# Editing a nanobody against a Cyclobacteriaceae ATP-dependent zinc protease

The binder covers a surface of strands and adjoining loops, where hydrophobic and aromatic side chains lie among polar and acidic ones. This surface belongs to an ATP-dependent zinc protease from Cyclobacteriaceae, of which the sequence below may be a single domain.

Target sequence: MKIIGRKERIHLPDWGVKNIIAKVDTGAYTSSIHCSHIAVDDGGVLHFVVLDPSHKQYKNTVQQTSTYEVKKVTSSSGQSEMRYKVKTRVVIFEEEIEAEFTLTNRSEMKYPILLGRKLLKGRFLVDVSKMYLAKKSKRTAL

Starting nanobody (VHH): QVQLVESGGGLVQVGGSLRLSCVVSGSKFLNPNMGWYRQAPGKRREMVADIFVFRPPRYAGSVKGRFTISRDNAKKTSYLQMNNVKPEDTGVYYCRLLDLGDYWGQGTQVTVSS

Modelled complex:
């Protein structure tokens, strides 16, 4: 198993997001990403825009998918909410992982991407004293 | 055609209550993200409250604790409950659809009298 730090740089190639900081969150089962827009149309198609203009990687690109789930998520306050969950490719340590993300609209988050236990289980051991072990320069070898 | 129709405006006495409704028609979205804005004469339009999918409602500081926004997704309707109204709450209240595509209603007048 590779060691993952408390924060790492990742890519989300299906969404055109490169070299973004994701925070490891062992208190969460499913990974999450901040989206500025999230809505389902009358045809059952989910529309969302990952990130918001405060993030350098923001592109204001409307993503659409008919393949998503609705999941109930309980917050640390004990309140439950519904979230859409989608699959996407994550690139970390030069490895491509198919991962699930719940879509949240939480402006003002410094780290809009949280990596949960479902992604970590069987793949990574977490070292909270370290960060950025998946260096960008290894990802871009020509 | 997307249309937003506000209702429930009118005259209300200081300290009274009023409930505004906004019905969205023609939108392709099942759970629209909606907001309420207001404009007093000679002033700029300002946010009052909004309600987005999967986050808590937001309120302007001047109405927090007195106004409550809610939503009925099956009816594509937003409500603004206005309690303990003050003279400064007087103005035209506009409903806004905040999903992909930015749409406004025509407004409903709220007048607070002493």
């Amino acid at each position: 198993m590779k060691i993952i730090g408390r924060k790492e740089r990742i890519h989300l190639p299906d969404w055109g997001v490169k070299n973004i900081i994701a925070k490891v969150d062992t208190g969460a089962y499913t990974s999450s990403i901040h989206c500025s827009h999230i809505a389902v149309d009358d045809g059952g198609v989910l529309h969302f825009v990952v990130l918001d203009p405060s993030h350098k990687q923001y592109k204001n690109t409307v993503q659409q998918t008919s393949t998503y789930e609705v999941k109930k998520v309980t917050s640390s306050s004990g309140q439950s909410e519904m979230r859409y969950k989608v699959k996407t490719r994550v690139v970390i340590f030069e490895e491509e992982i198919e991962a699930e993300f719940t879509l949240t609209n939480r402006s003002e988050m410094k780290y809009p991407i949280l990596l949960g236990r479902k992604l970590l289980k069987g793949r990574f051991l977490v070292d909270v004293s370290k960060m950025y072990l998946a260096k960008k320069s290894k990802r871009t070898a020509l | 055609q997307v249309q937003l129709v506000e209702s429930g405006g009118g005259l209300v006495q200081v300290g009274g209550s009023l409930r505004l409704s906004c019905v969205v028609s023609g939108s392709k979205f099942l759970n629209p993200n909606m907001g309420w804005y207001r404009q007093a004469p000679g002033k700029r339009r300002e946010m009052v409250a909004d309600i987005f999918v999967f986050r808590p409602p937001r309120y302007a500081g001047s109405v927090k604790g007195r106004f409550t926004i809610s939503r009925d997704n099956a009816k594509k309707t937003s409500y603004l409950q206005m309690n303990n109204v003050k003279p400064e709450d007087t103005g035209v209240y506009y409903c806004r659809l905040l999903d992909l595509g930015d749409y406004w209603g025509q407004g409903t007048q709220v007048t607070v009298s002493s």

Residues are numbered sequentially along each chain, not by an antibody scheme. All structures here are models, and every effect on binding is predicted from them rather than measured. Each round edits the best design so far, called the parent sequence.

At the outset, the binder's CDR1 loop runs along target residues 39 to 42 and reaches His47 and Tyr84. CDR2 lies against target residues 82 to 84, and CDR3 against His37, His47 and Val62.

## Round 1: serine 27 to tyrosine

Were the binder to change serine 27 to tyrosine, the predicted result would be a loss of binding. Ser27, in CDR1, only grazes the target's Asp42, and the variant cannot be placed on the target reliably. So faint a contact does not explain the loss, and the edit is dropped.

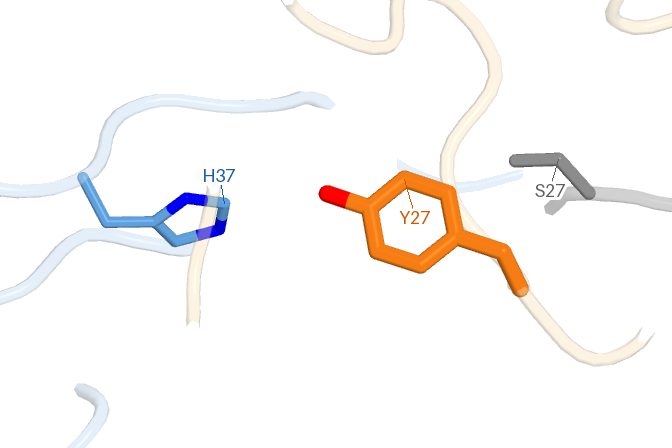
Serine 27 to tyrosine near the target's His37, with the old side chain gray, the new one orange and target residues blue. Only one of the repeated predictions is pictured each time, with dashes for its possible hydrogen bonds; a bond that most other predictions lack is treated as absent in the text.

## Round 2: asparagine 33 to aspartate, phenylalanine 54 to glycine

With asparagine 33 changed to aspartate and phenylalanine 54 to glycine, the computed result is a large gain in binding over the parent sequence. Position 33, in CDR1, stays peripheral, brushing the target's Ile38 and now Asn105 too. In CDR2, Phe54 rests on the target's Met82, Arg83 and Tyr84, whereas Gly54 forms a backbone-to-backbone hydrogen bond with its Asn105. The binder's Val53 gains contact with the target's Tyr84, while Phe29 loses contact with the target's Val40.

Glycine, small and flexible, may let the loop settle against the target's main chain, although the two edits cannot be credited separately. Both are carried forward.

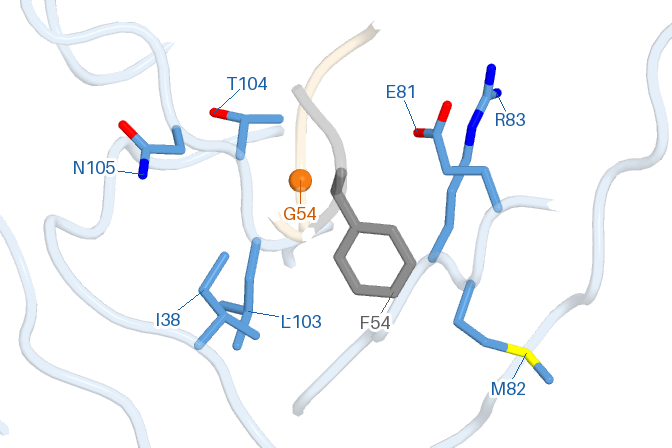
Phenylalanine 54 to glycine, with target residues including Met82, Arg83 and Asn105.

## Round 3: phenylalanine 29 to methionine, leucine 100 to serine

If phenylalanine 29 goes to methionine and leucine 100 to serine, the parent sequence is expected to remain much the better binder. In the parent, Phe29 of CDR1 lies against the target's Ala39, Asp41 and His47, and Leu100 of CDR3 against its His37 and Val62. The variant has no dependable binding mode. Losing either a flat ring or a hydrophobic side chain could be responsible.

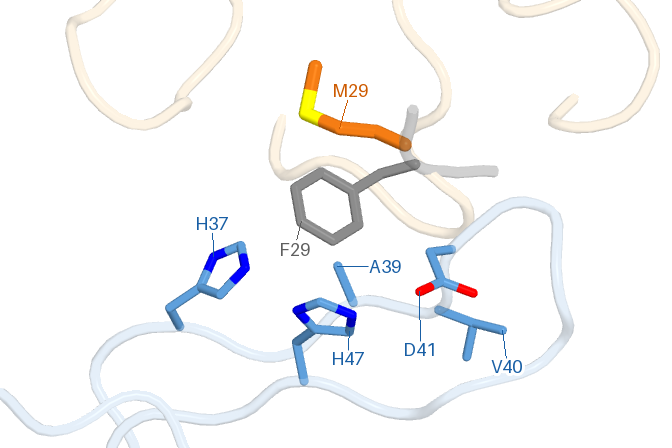
Phenylalanine 29 to methionine, overlaid on the parent's pose, beside the target's Ala39, Asp41 and His47.

## Round 4: phenylalanine 29 to leucine, leucine 30 to proline

Changing phenylalanine 29 to leucine and leucine 30 to proline would bring a large predicted loss of binding. The parent's Leu30 touches the target's Asp41 and Asp42 and shares a backbone hydrogen bond with its Val40. Proline has no amide hydrogen to donate and restricts the backbone, so it may disrupt this pairing. However, the ring at position 29 also goes, and the variant's position is too uncertain to show which matters.

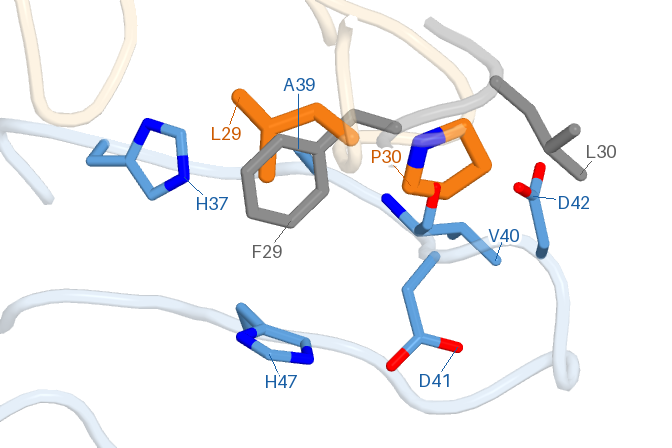
Phenylalanine 29 to leucine and leucine 30 to proline, overlaid on the parent's pose, beside target residues 39 to 42 and His47.

## Round 5: glycine 54 to leucine

For the glycine 54 to leucine variant, modelled binding falls far below that of the parent sequence. Gly54 bonds through its backbone to the target's Asn105, and with leucine no trustworthy complex emerges. This single edit suggests that the close approach of CDR2 depends on glycine's small size or backbone freedom.

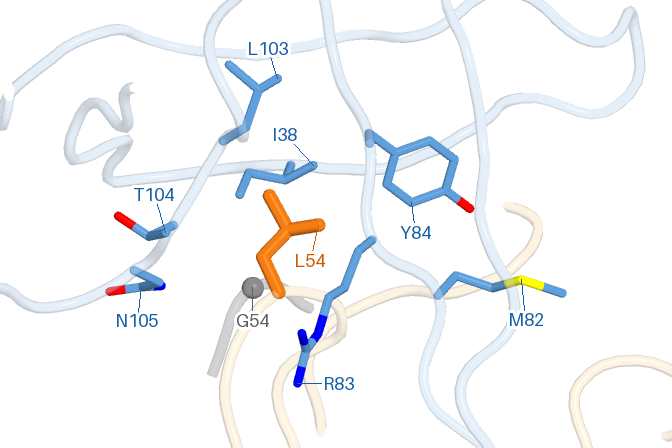
Glycine 54 to leucine, overlaid on the parent's pose, among the target's Ile38, Met82, Tyr84 and Asn105.

## Round 6: phenylalanine 29 to asparagine, leucine 100 to glutamate

If phenylalanine 29 becomes asparagine and leucine 100 becomes glutamate, the parent sequence is predicted to bind far better than the variant. The model finds no convincing placement. Polar side chains replace hydrophobic ones against the target's Ala39 and Val62 respectively, and shedding water there is probably costly, though the blame cannot be divided.

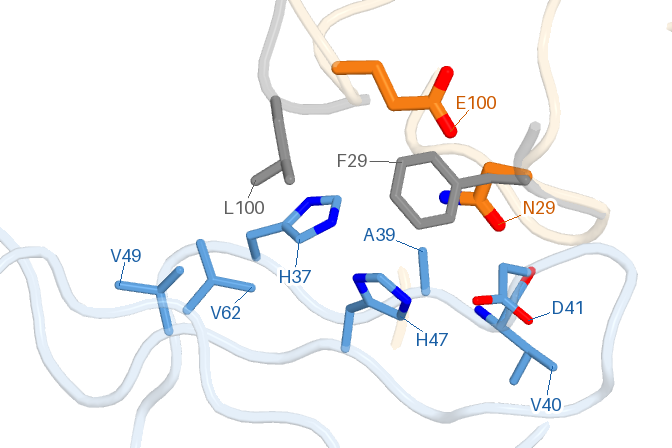
Phenylalanine 29 to asparagine and leucine 100 to glutamate, overlaid on the parent's pose, near the target's Ala39, His47 and Val62.

## Round 7: phenylalanine 29 to isoleucine, valine 53 to tyrosine

Were the binder to take on phenylalanine 29 to isoleucine and valine 53 to tyrosine, predicted binding would fall sharply. Val53, in CDR2, fits against the target's Ile38 and Tyr84, where tyrosine may be too large. Isoleucine keeps position 29 hydrophobic but lacks the ring. With no reliable structure for the variant, either explanation remains possible.

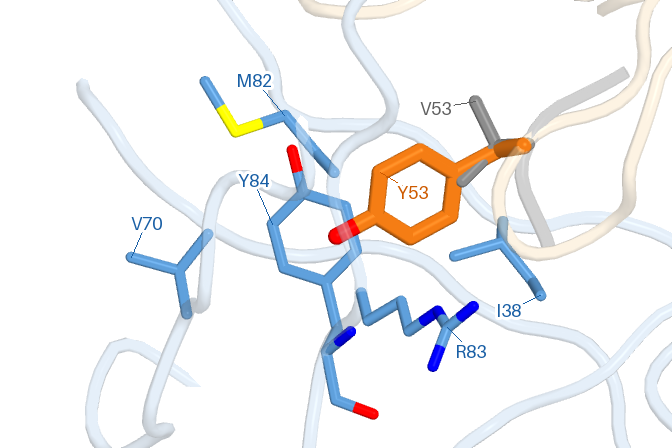
Valine 53 to tyrosine, overlaid on the parent's pose, beside the target's Ile38, Met82 and Tyr84.

## Round 8: aspartate 99 to threonine

The aspartate 99 to threonine variant shows a gain in computed binding over the parent sequence. Asp99, in CDR3, just reaches the target's His37, and Thr99 lightly touches both that residue and Ala39. The binder's Lys28 also recovers a contact with the target's Asp41 seen in the starting design. These small changes hardly explain the gain, though removing a negative charge may help near an acidic stretch of the target. The edit is kept.

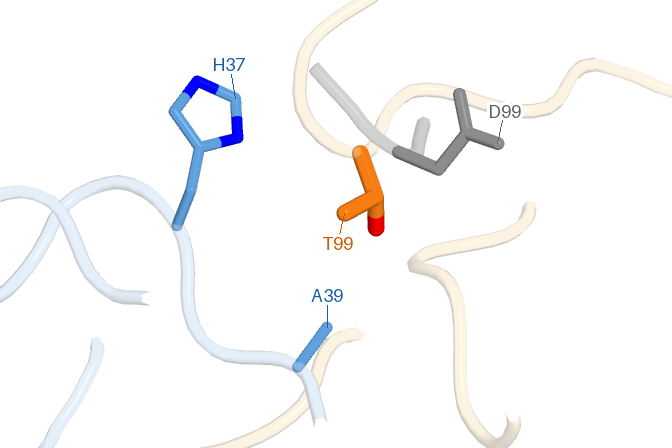
Aspartate 99 to threonine, beside the target's His37 and Ala39.

## Round 9: valine 53 to leucine

If valine 53 goes to leucine, the parent sequence is expected to stay far ahead as a binder. Leucine meets the same target residues, Ile38 and Tyr84, but the binder's Asn31 no longer rests on the target's Ala39. The longer side chain may hold neighbouring CDR1 slightly away, which would suggest a snug site.

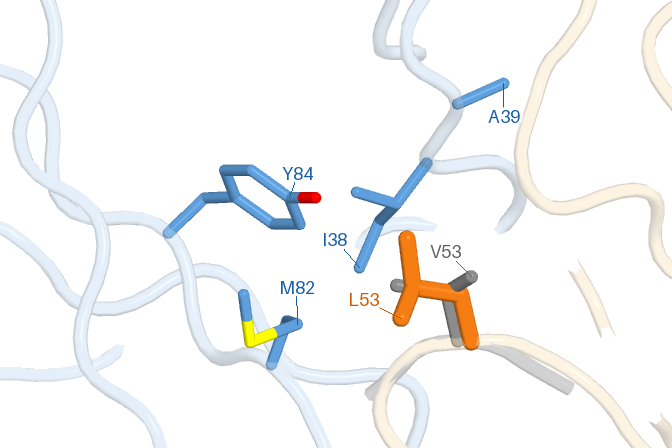
Valine 53 to leucine, with the target's Ile38, Ala39, Met82 and Tyr84.

## Round 10: leucine 30 to tryptophan, glycine 54 to threonine

Changing leucine 30 to tryptophan and glycine 54 to threonine would cause a large loss of modelled binding. Trp30 keeps the backbone bond to the target's Val40 but not the packing on Asp41 and Asp42. Thr54 gives up the bond to the target's Asn105 and leans on Ile38 and Tyr84 instead. The binder's Phe52 gains contact with that Asn105, while Lys28 leaves the target's Asp41. Both loops are disturbed, so neither edit can be singled out.

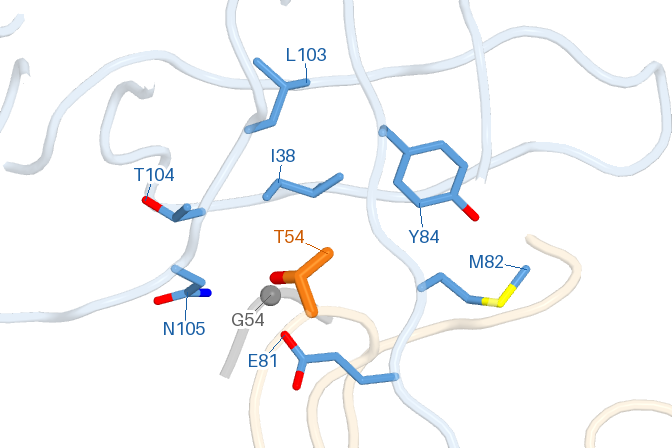
Glycine 54 to threonine, among the target's Ile38, Tyr84 and Asn105.

## Round 11: leucine 100 to tryptophan

For leucine 100 to tryptophan, the prediction is a gain in binding over the parent sequence. Leucine touches the target's His37 and Val62. Tryptophan retains both and extends to His47, Phe48 and Val49. Its broad indole ring appears to cover an aromatic and hydrophobic patch that leucine only partly occupies. Trp100 joins the parent sequence.

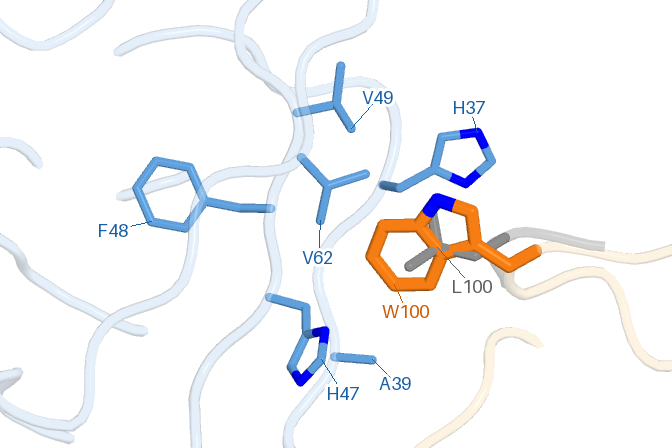
Leucine 100 to tryptophan, with the target's His37, His47, Phe48, Val49 and Val62.

## Round 12: glycine 54 to phenylalanine, tryptophan 100 to leucine

If glycine 54 returns to phenylalanine and tryptophan 100 to leucine, the parent sequence is predicted to be much the stronger binder. Phe54 regains the target's Met82, Arg83 and Tyr84 at the expense of the Asn105 bond. Leu100 adds a backbone hydrogen bond to the target's His37 but loses Phe48 and Val49. The binder's Val53 parts from the target's Tyr84, and framework Lys76 loses its salt bridge to the target's Asp42. Phenylalanine thus finds room, but apparently in a poorer arrangement, and round 11 implies that leucine shares the cost.

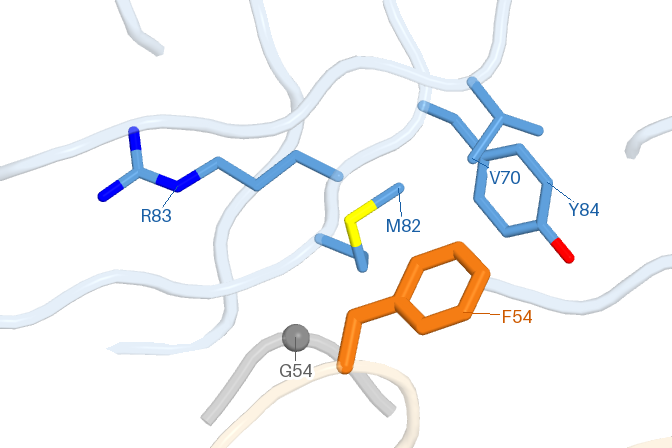
Glycine 54 to phenylalanine, with the parent overlaid on the new pose, beside the target's Met82, Arg83 and Tyr84.

## Round 13: glycine 54 to threonine, tyrosine 59 to alanine

Were glycine 54 changed to threonine and tyrosine 59 to alanine, the computed result would be a large loss of binding. Thr54 touches the target's Ile38 and hydrogen-bonds to the Asn105 backbone, replacing glycine's pairing of the two main chains. Ala59, also in CDR2, loses tyrosine's faint contact with the target's Gln79.

The binder's Val53 gains packing and a backbone bond with the target's Met82, but Arg55 and framework Ile69 lose their respective contacts with the target's Asn105 and Gln79. Whichever edit drives this rearrangement, the new contacts do not appear to compensate.

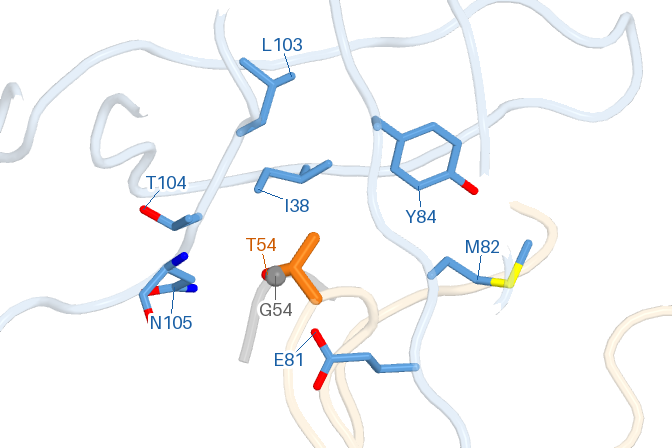
Glycine 54 to threonine, with the target's Ile38, Met82 and Asn105.

## Round 14: lysine 28 to phenylalanine

The lysine 28 to phenylalanine variant is modelled as binding far more weakly than the parent sequence. Lys28, in CDR1, lies on the target's Asp41 and shares a backbone hydrogen bond with Asp42, whereas Phe28 makes no lasting contact. The whole binder shifts, separating Arg55 from the target's Asn105 and Trp100 from its Val49. A flexible, positive side chain probably suits this acidic edge better than a ring does.

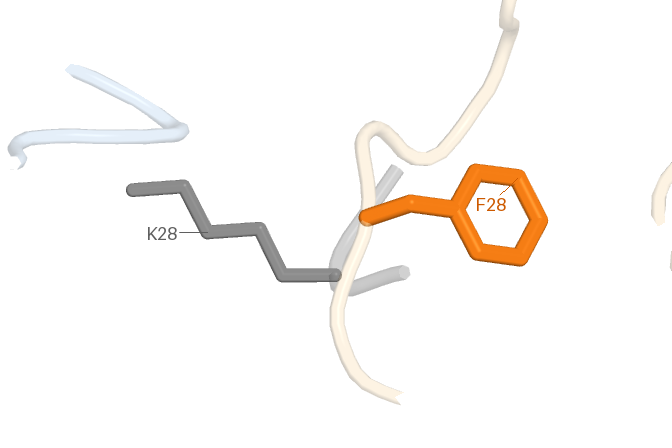
Lysine 28 to phenylalanine, with the parent overlaid on the new pose and no target residue near enough to draw.

## Round 15: phenylalanine 52 to proline

If phenylalanine 52 goes to proline, the parent sequence is expected to bind much better than the variant. Phe52 only skims the target's Glu81 and Asn105, yet the variant has no well-defined place on the target. Lost contact seems an insufficient reason, and proline more plausibly distorts CDR2 just ahead of Val53 and Gly54.

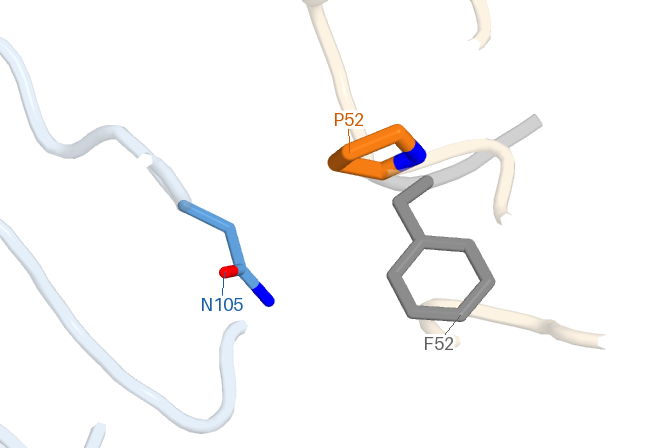
Phenylalanine 52 to proline, beside the target's Asn105.

## Round 16: leucine 30 to asparagine, phenylalanine 52 to lysine

Changing leucine 30 to asparagine and phenylalanine 52 to lysine would leave predicted binding about the same. Asn30 preserves the backbone bond to the target's Val40 and rests on that residue instead of Asp41 and Asp42. Lys52 skims the target's Glu81 and Asn105 as phenylalanine does. Unless the effects cancel, neither original side chain is essential. The parent sequence is retained.

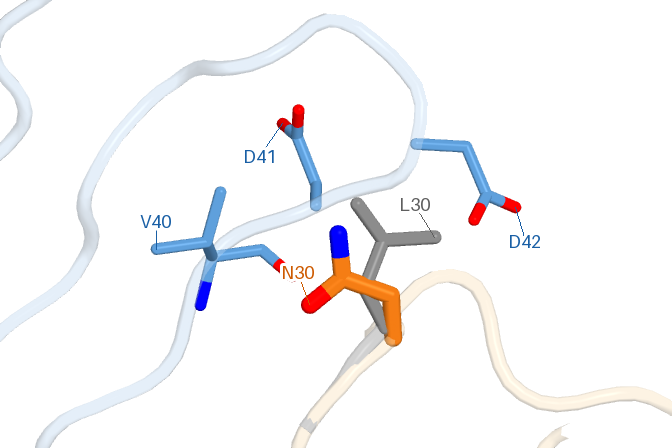
Leucine 30 to asparagine, with the target's Val40, Asp41 and Asp42.

## The resulting design

The best design is that of round 11, carrying asparagine 33 to aspartate, phenylalanine 54 to glycine, aspartate 99 to threonine and leucine 100 to tryptophan. It is predicted to bind far better than the starting nanobody, with a confidently modelled interface.

Final sequence: QVQLVESGGGLVQVGGSLRLSCVVSGSKFLNPDMGWYRQAPGKRREMVADIFVGRPPRYAGSVKGRFTISRDNAKKTSYLQMNNVKPEDTGVYYCRLLTWGDYWGQGTQVTVSS

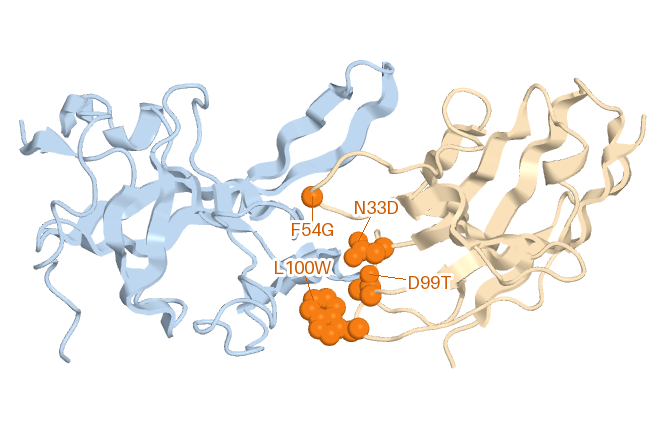
The whole final complex, with the target pale blue, the binder pale orange and side chains that differ from the start as orange spheres.

## What the target asks of a binder

The predictions favor backbone pairing at two sites. In CDR1, Lys28 and Leu30 bond to the target's Asp42 and Val40, supported by Asn31 against its Val40 and Tyr84 and by the salt bridge from Lys76 to its Asp42. In CDR2, Gly54 pairs with the target's Asn105, while Arg55 and framework Ile69 bond to its Glu81 and Gln79.

The preferred side chains are lysine at position 28, a compact valine at 53, glycine at 54, neutral threonine rather than aspartate at 99, and a broad aromatic ring at 100. Phe29 is best retained, since every variant lacking it fares far worse, although each also carries a second edit. Positions 30 and 52 appear to accept polar residues, at least together.

The models argue against tyrosine at 27, phenylalanine at 28, proline at 52, enlarging 53 and replacing Gly54. On the weaker evidence of paired edits, they also disfavor proline or tryptophan at 30 and serine or glutamate at 100. Of the places where bulk is added, only the patch around the target's His47, Phe48 and Val49 is predicted to reward it.